A phenylalanine near the end of the target chain was the most distinctive residue of the site, its ring surrounded by side chains from the binder's framework and all three of its CDR loops. The target was a carbohydrate kinase PfkB domain-containing protein, possibly a single domain of it, and the binder was a nanobody of 120 residues.

Target sequence: MEIKTIVIGDIFQCYCDDAGAEFKINIDINTAKVDSVGVGDLTIANLIAATKKAKKLFVNYLIDTKSESFFD

Starting nanobody: EVQLVESGGGLVKPGGSLRLSCAASGFVIEYFIVAWFRQAPGKEREFVSAILIARSIKYADSVKGRFTISRDNAKNSLYLQMNSLRAEDTAVYYCAASNNPRSYDDMRYWGQGTLVTVSS

Predicted starting complex, target first:
Amino acid sequence: MEIKTIVIGDIFQCYCDDAGAEFKINIDINTAKVDSVGVGDLTIANLIAATKKAKKLFVNYLIDTKSESFFD
Amino acid sequence: EVQLVESGGGLVKPGGSLRLSCAASGFVIEYFIVAWFRQAPGKEREFVSAILIARSIKYADSVKGRFTISRDNAKNSLYLQMNSLRAEDTAVYYCAASNNPRSYDDMRYWGQGTLVTVSS
């Protein structure tokens, strides 16, 4: 499974390609709510795995903005 | 609609305990810095405790060893267990959340507060 990320406004977007089935996992930066679009021949297991990885990438994005350094 | 609602405040004698709760709705608390702040009458709001996005926990020096912060992601809720309470802990306690704060007062979401009074 290949995942690429981009920030578009208030959306952290993961582009996912799994065996020719292309879909996006969108995470609203303001609420952390998750949505997916463009589901093709995607299995439930692959959607769960991709969503879990997208959430981990989102956590890393938040840390990389140095949002927590103030509490040091 | 985003909300943080604190509860569990009240009157307690010195040496007593209270447990504060903060119910969050409209956002997923797990992916935010979540924190407790307090404000005593006539004083500036001060930091009490936080759970960071990397899941480390921070406490103000004045509450270390007495207060315990915790989070229940399934209930989308934050808690503060306050033990060995002192008169100087008297304040309005606020729940706050942010995933990109630039200062203590730059937390994105704030509750309306719950009053804790520690008095004989």

Every verdict on binding, like every structure, came from computation rather than measurement. Residues are numbered sequentially along each chain, not by an antibody scheme.

That phenylalanine, target Phe71, lay in a helical stretch with Glu68 and Phe70. Elsewhere in the site, a target loop from Ile29 to Thr31 met the binder's CDR1 and CDR3. Each trial made one swap in the reference, the best nanobody so far.

## Trial 1: Tyr104 to Ala

Swapping Tyr104 to Ala in CDR3 was predicted to be neutral for binding. The tyrosine had rested against target Phe70 and Phe71, whereas alanine reached only Phe70. Binder Asn100 gained contact with target Lys66, and binder Asn99 lost a backbone hydrogen bond to target Ser67. The ring seemed dispensable, but the starting design remained the reference.

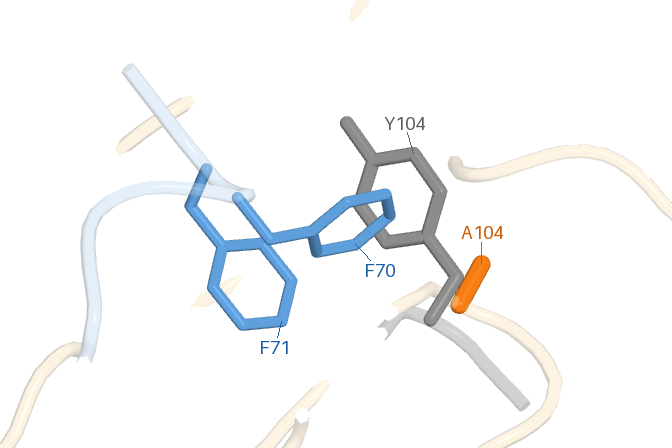
Tyr104 to Ala beside target Phe70 and Phe71, with the old side chain gray, the new one orange and target residues blue. In every panel, a dashed line is a polar contact in that particular model; the description keeps to bonds found in a majority of the models.

## Trial 2: Asn100 to Arg

For Asn100 to Arg in CDR3, the computed verdict was favorable. Asparagine had only grazed target Thr65 and Ser67. Arginine formed a salt bridge with target Asp10, lay against Ile29 and hydrogen-bonded to Asn30, which binder Arg108 now also pressed against. Its length and positive charge probably let it use an acidic partner that asparagine could not reach. This variant became the reference.

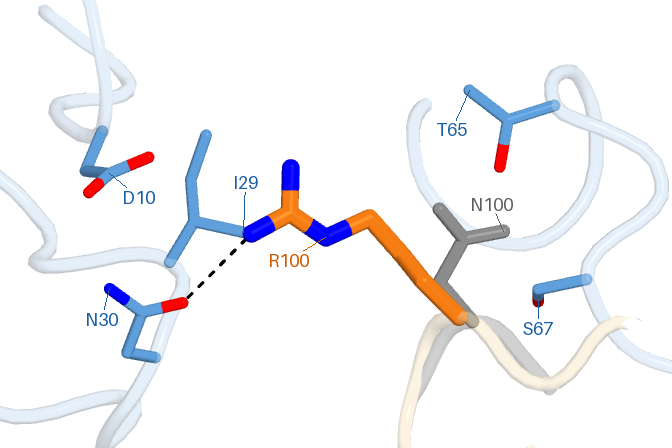
Asn100 to Arg, with target Asp10, Ile29, Asn30, Thr65 and Ser67.

## Trial 3: Leu52 to Tyr

After the swap of Leu52 to Tyr in CDR2, predicted affinity diminished versus the reference. Tyrosine kept leucine's contacts with target Glu68 and Phe71 and added a hydrogen bond to the Phe71 backbone. Other contacts formed nearby, but binder Arg100 lost its salt bridge and binder Ile33 lost its contact with target Glu68. Fitting the larger ring may have disturbed the wider interface, and leucine stayed.

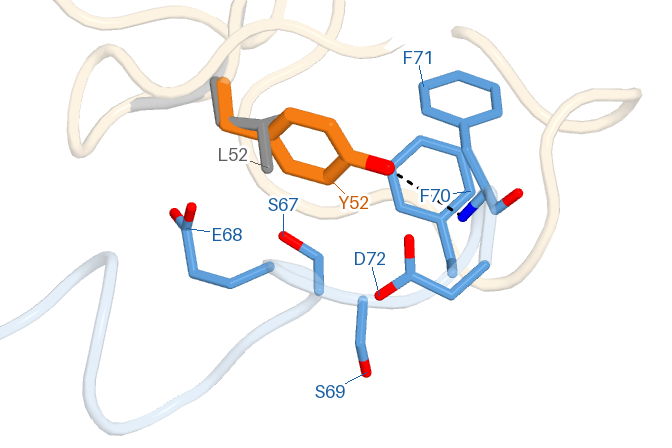
Leu52 to Tyr, with the target stretch from Ser67 to Asp72.

## Trial 4: Arg100 to Tyr

With Arg100 to Tyr, the binder was predicted to hold the target far less firmly. Tyrosine still touched target Ile29 and found a hydrogen bond to Tyr61, but gave up the links to Asp10 and Asn30. A new salt bridge from binder Lys58 to target Asp72 did not compensate. A neutral ring was apparently a poor substitute for the charge, so Arg100 was kept.

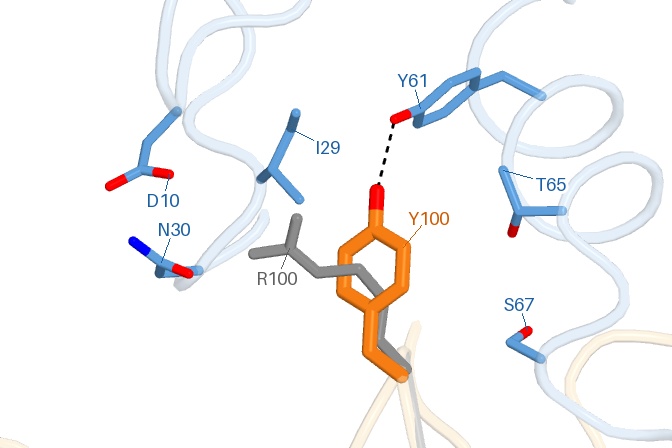
Arg100 to Tyr, with target Asp10, Ile29, Asn30 and Tyr61.

## Trial 5: Val28 to Tyr

The model suggested that Val28 to Tyr in CDR1 left affinity about where it was. Both residues lay against target Ala32 and Lys33 and made a backbone-to-backbone hydrogen bond with Thr31. Such a bond needs no particular side chain, which may explain the tolerance. The reference kept valine.

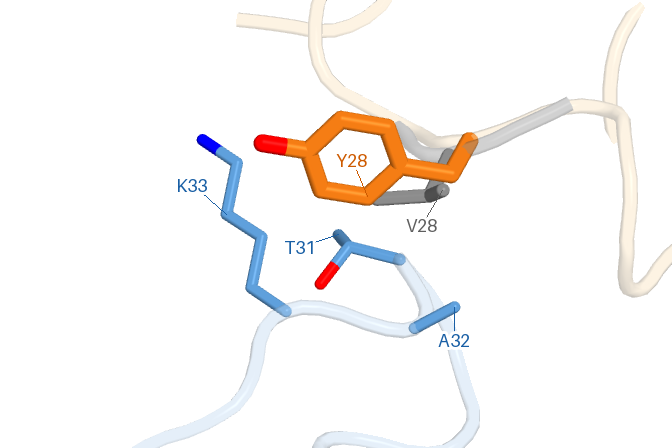
Val28 to Tyr, with target Thr31, Ala32 and Lys33.

## Trial 6: Tyr109 to His

The modelled complex bearing Tyr109 to His in CDR3 was likely looser than the reference. Tyrosine had hydrogen-bonded to the backbone of target Asn30. Histidine scarcely reached that residue, and binder Arg108 also lost its packing there. The shorter side chain probably could not span the gap, and tyrosine was retained.

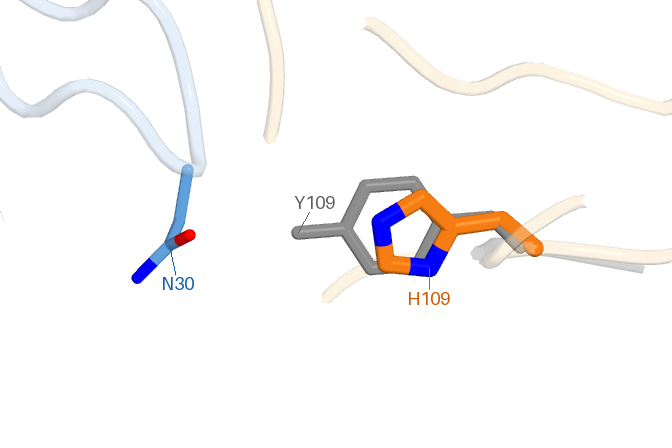
Tyr109 to His, with target Asn30.

## Trial 7: Tyr104 to Arg

Swapping Tyr104 to Arg was predicted to be strongly favorable for binding. Like tyrosine, arginine lay against target Phe70 and Phe71. Elsewhere, binder Lys58 gained a salt bridge to target Asp72, and binder Phe32 and Ile53 gained packing on target Asn30 and Glu68, respectively. Binder Asn99 lost its bond to target Ser67, and binder Pro101 its contact with target Phe70.

A positive side chain can attract the faces of aromatic rings, which might explain why arginine helped where alanine had made no difference, although the surrounding adjustments could also have contributed. The new reference carried both Arg100 and Arg104.

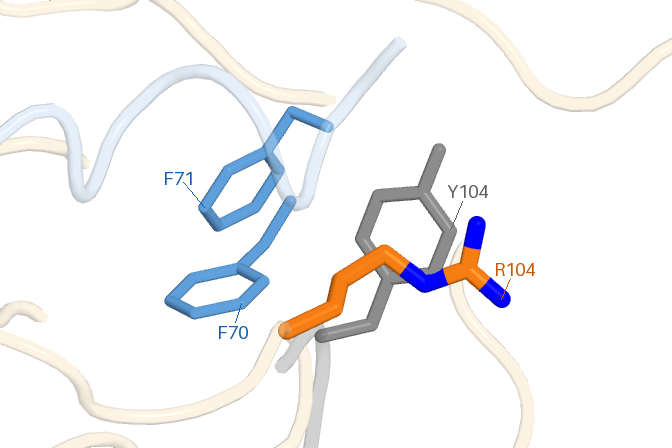
Tyr104 to Arg, with target Phe70 and Phe71.

## Trial 8: Phe27 to Tyr

For Phe27 to Tyr in CDR1, the computed verdict was strongly unfavorable. Either ring rested on target Thr31, and nothing else shifted, so the contacts did not explain the result. An added hydroxyl can be costly if buried without a partner, but that remained conjecture. The swap was dropped.

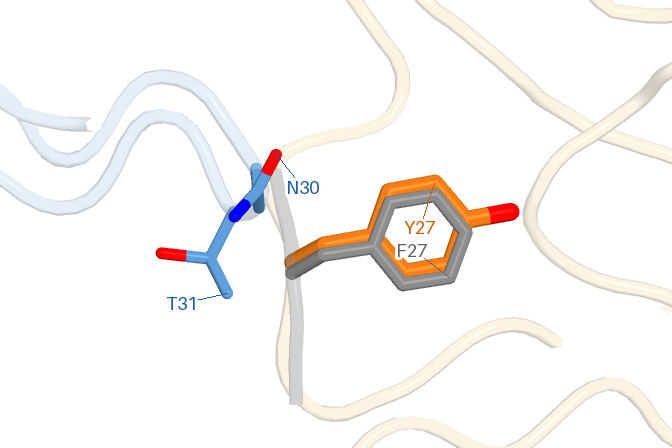
Phe27 to Tyr, with target Asn30 and Thr31.

## Trial 9: Phe27 to Ser

After Phe27 to Ser, predicted affinity fell far below that of the reference. The variant could not be placed reliably on the target, leaving its contacts unknown. Taken with the tyrosine result, this suggested that the position beside target Thr31 needed a large, wholly nonpolar side chain. Phe27 stayed.

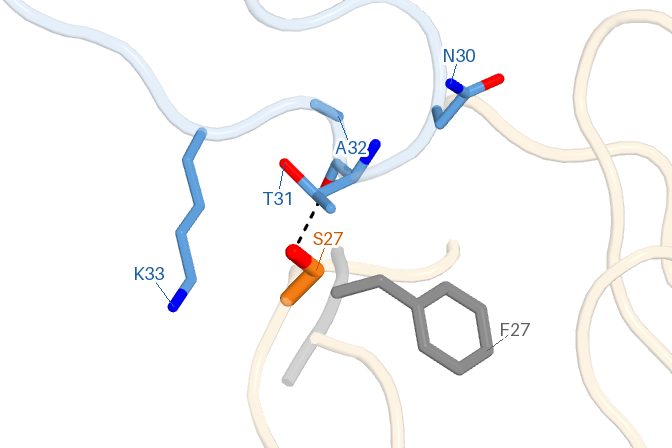
Phe27 to Ser, with target Asn30, Thr31, Ala32 and Lys33.

## Trial 10: Ile33 to Val

With Ile33 to Val in CDR1, the binder was expected to hold the target less firmly. Valine still touched target Glu68 and Phe71, but binder Phe32 lost contact with target Asn30, and binder Pro101 lost a backbone hydrogen bond to target Ser67. Removing one carbon may have loosened the seating of the neighboring loops. Isoleucine was kept.

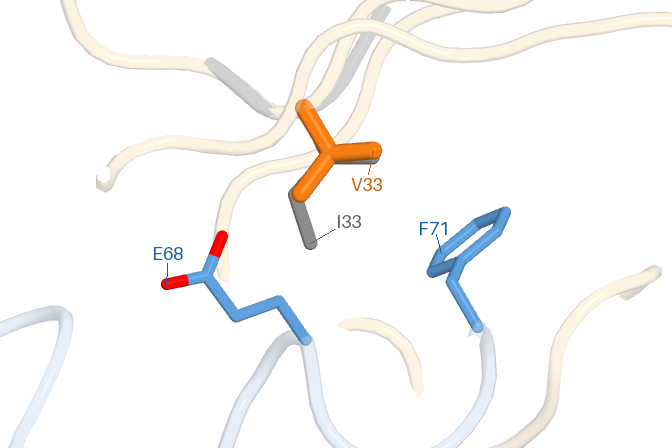
Ile33 to Val, with target Glu68 and Phe71.

## Trial 11: Arg100 to Ser

The model suggested that Arg100 to Ser left affinity lower than before. Serine touched target Lys66 in place of Asp10 and Ile29, and the adjacent binder Pro101 lost its hold on target Ser67. As with asparagine and tyrosine, the absent salt bridge was a plausible cause. Arginine remained in the reference.

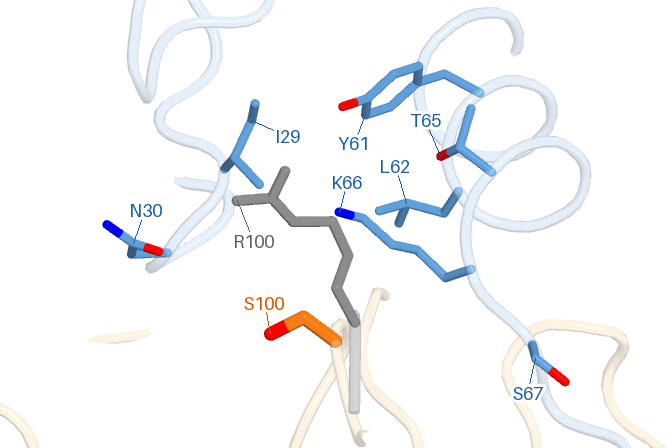
Arg100 to Ser, with target Ile29, Asn30, Lys66 and Ser67.

## Trial 12: Phe32 to Glu

The complex bearing Phe32 to Glu in CDR1 was predicted to be far looser than the reference. Phenylalanine had covered target Asn30 and Thr31, while the variant yielded no trustworthy arrangement of the two chains. Putting a charge where a ring had packed probably carried a cost in shedding water. The swap was rejected.

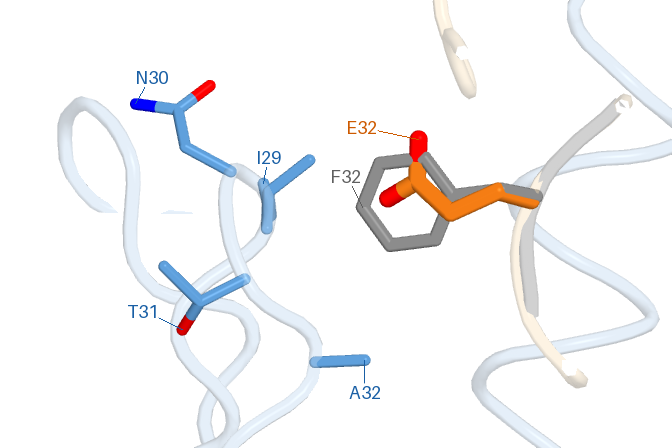
Phe32 to Glu, laid onto the earlier design's pose, with target Ile29 through Ala32.

## Trial 13: Phe32 to Leu

Swapping Phe32 to Leu was computed to be strongly unfavorable for binding. Leucine lost target Thr31 and only brushed Asn30. Binder Asn99 gained packing on target Ile29, but binder Pro101 lost its bond to target Ser67. Nonpolar character alone seemed insufficient without the ring's reach and flat face, and the reference was unchanged.

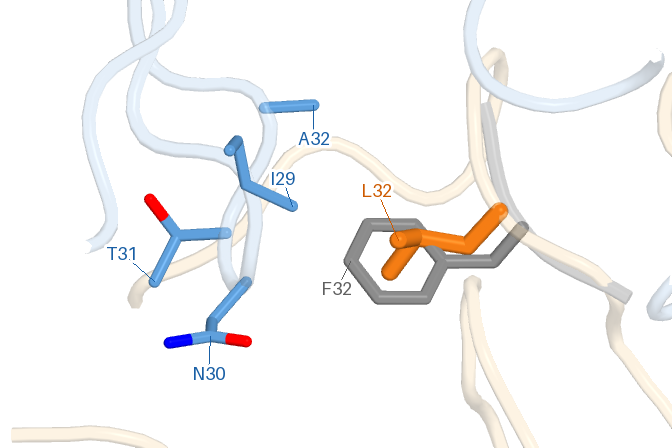
Phe32 to Leu, with target Ile29, Asn30, Thr31 and Ala32.

## Trial 14: Phe32 to Asn

For Phe32 to Asn, the predicted verdict was strongly unfavorable. No dependable bound structure emerged. Although target Asn30 and Thr31 are polar, neither an amide nor an acid had stood in for the ring, suggesting that this loop served chiefly as a surface to pack against. Phe32 was retained.

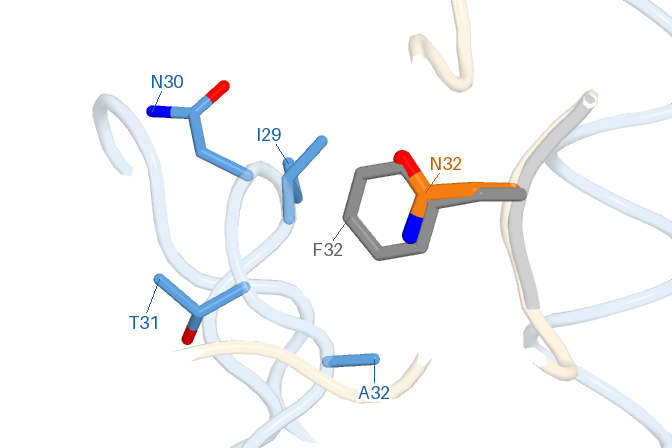
Phe32 to Asn, with target Ile29 through Ala32.

## Trial 15: Gly26 to Leu

After Gly26 to Leu in CDR1, predicted affinity stayed about level with the reference. Both residues made only glancing contact with target Thr31 and Lys33. The position appeared to lie at the rim, where added bulk found little to grip. Glycine stayed.

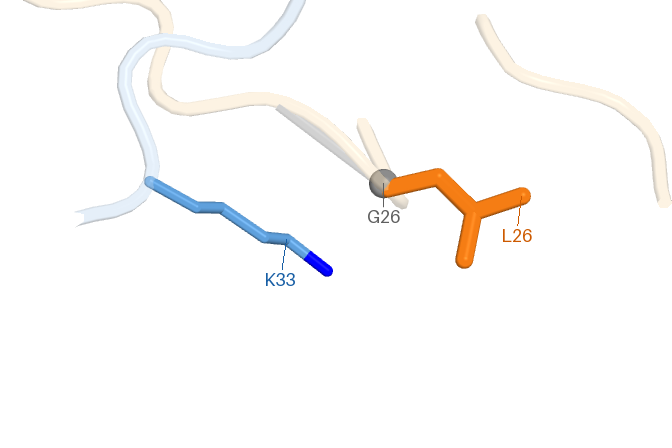
Gly26 to Leu, with target Lys33.

## Trial 16: Arg108 to Lys

With Arg108 to Lys in CDR3, the modelled binder held the target about as firmly. Lysine leaned on target Asn30 as arginine had, with no changes elsewhere. Either long, positive side chain seemed adequate, and the reference kept arginine.

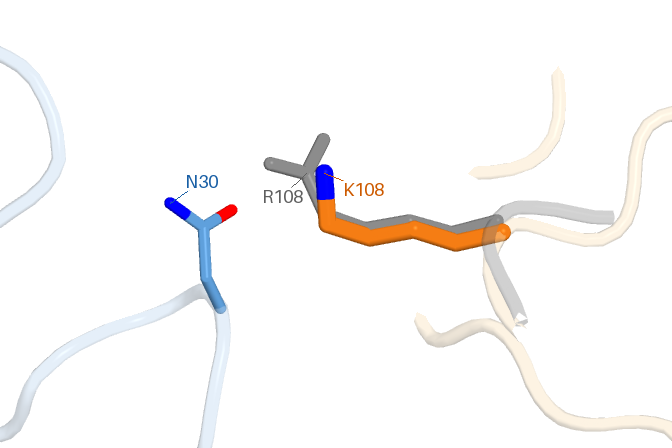
Arg108 to Lys, with target Asn30.

## Trial 17: Lys58 to Tyr

The model suggested that Lys58 to Tyr in CDR2 left affinity far lower than before. The salt bridge to target Asp72 became a hydrogen bond, and the new ring met target Phe71. Much as at binder position 100, pairing charges with an aspartate appeared to be worth more than tyrosine's contacts. Lysine was kept.

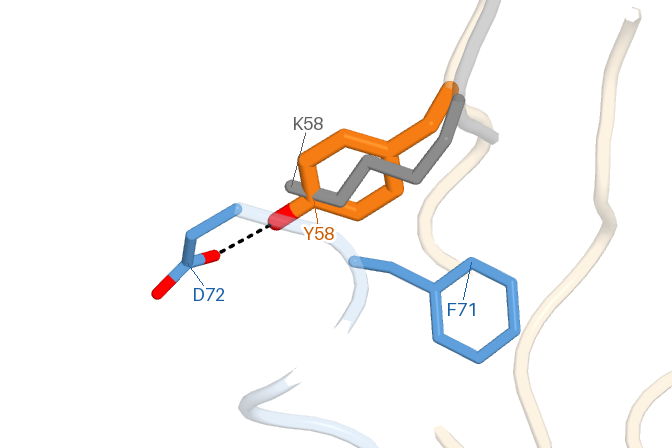
Lys58 to Tyr, with target Phe71 and Asp72.

## Trial 18: Ile33 to Leu

The computed complex bearing Ile33 to Leu was likely far looser than the reference. Leucine preserved the contacts with target Glu68 and Phe71. Binder Val28 gained contact with target Lys33, while binder Pro101 lost its bond to target Ser67. These small changes hardly explained so large a drop, though with the valine result they pointed to a need for isoleucine's exact size and branching. The swap was not carried forward.

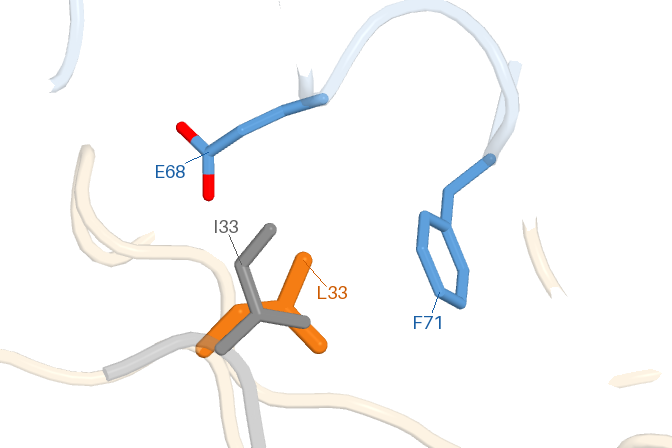
Ile33 to Leu, with target Glu68 and Phe71.

## The final design and the target's preferences

The best design was the reference established in trial 7. It combined Asn100 to Arg with Tyr104 to Arg and was predicted to bind far better than the start, with a confidently modelled interface.

Final nanobody: EVQLVESGGGLVKPGGSLRLSCAASGFVIEYFIVAWFRQAPGKEREFVSAILIARSIKYADSVKGRFTISRDNAKNSLYLQMNSLRAEDTAVYYCAASNRPRSRDDMRYWGQGTLVTVSS

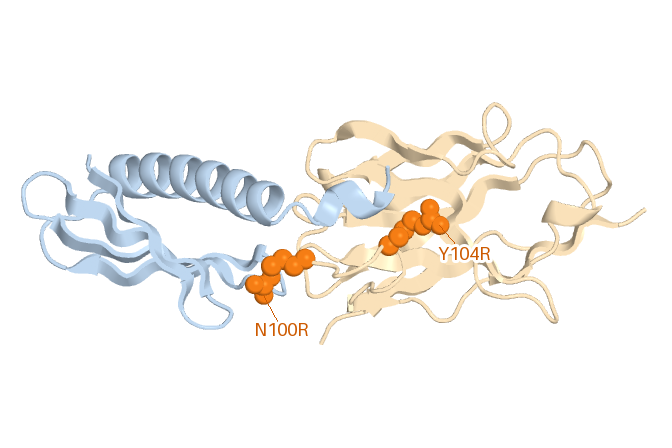
The whole final complex, with the target pale blue, the binder pale orange and the changed side chains, Arg100 and Arg104, as orange spheres.

The predictions favored positive side chains with specific partners: binder Arg100 at target Asp10, binder Lys58 at target Asp72, and binder Arg104 against target Phe70 and Phe71. Around target Glu68 and Phe71, they favored closely fitted aliphatic residues, the binder's Ile33 and Leu52. At target Asn30 and Thr31, they preferred phenylalanine at binder positions 27 and 32, and a hydrogen-bonding tyrosine at 109. Binder Tyr31, Phe47, Ala50, Ile53, Ala54, Asn99 and Pro101 also lined the interface, but were never varied.

Binder positions 26, 28 and 108 tolerated the swaps tried without benefit. The predictions argued against removing the charges that faced the aspartates, replacing either CDR1 phenylalanine, enlarging Leu52 or shortening Tyr109. They also counselled care with conservative swaps, since one added hydroxyl at binder position 27 or one relocated methyl at 33 sharply lowered the expected affinity.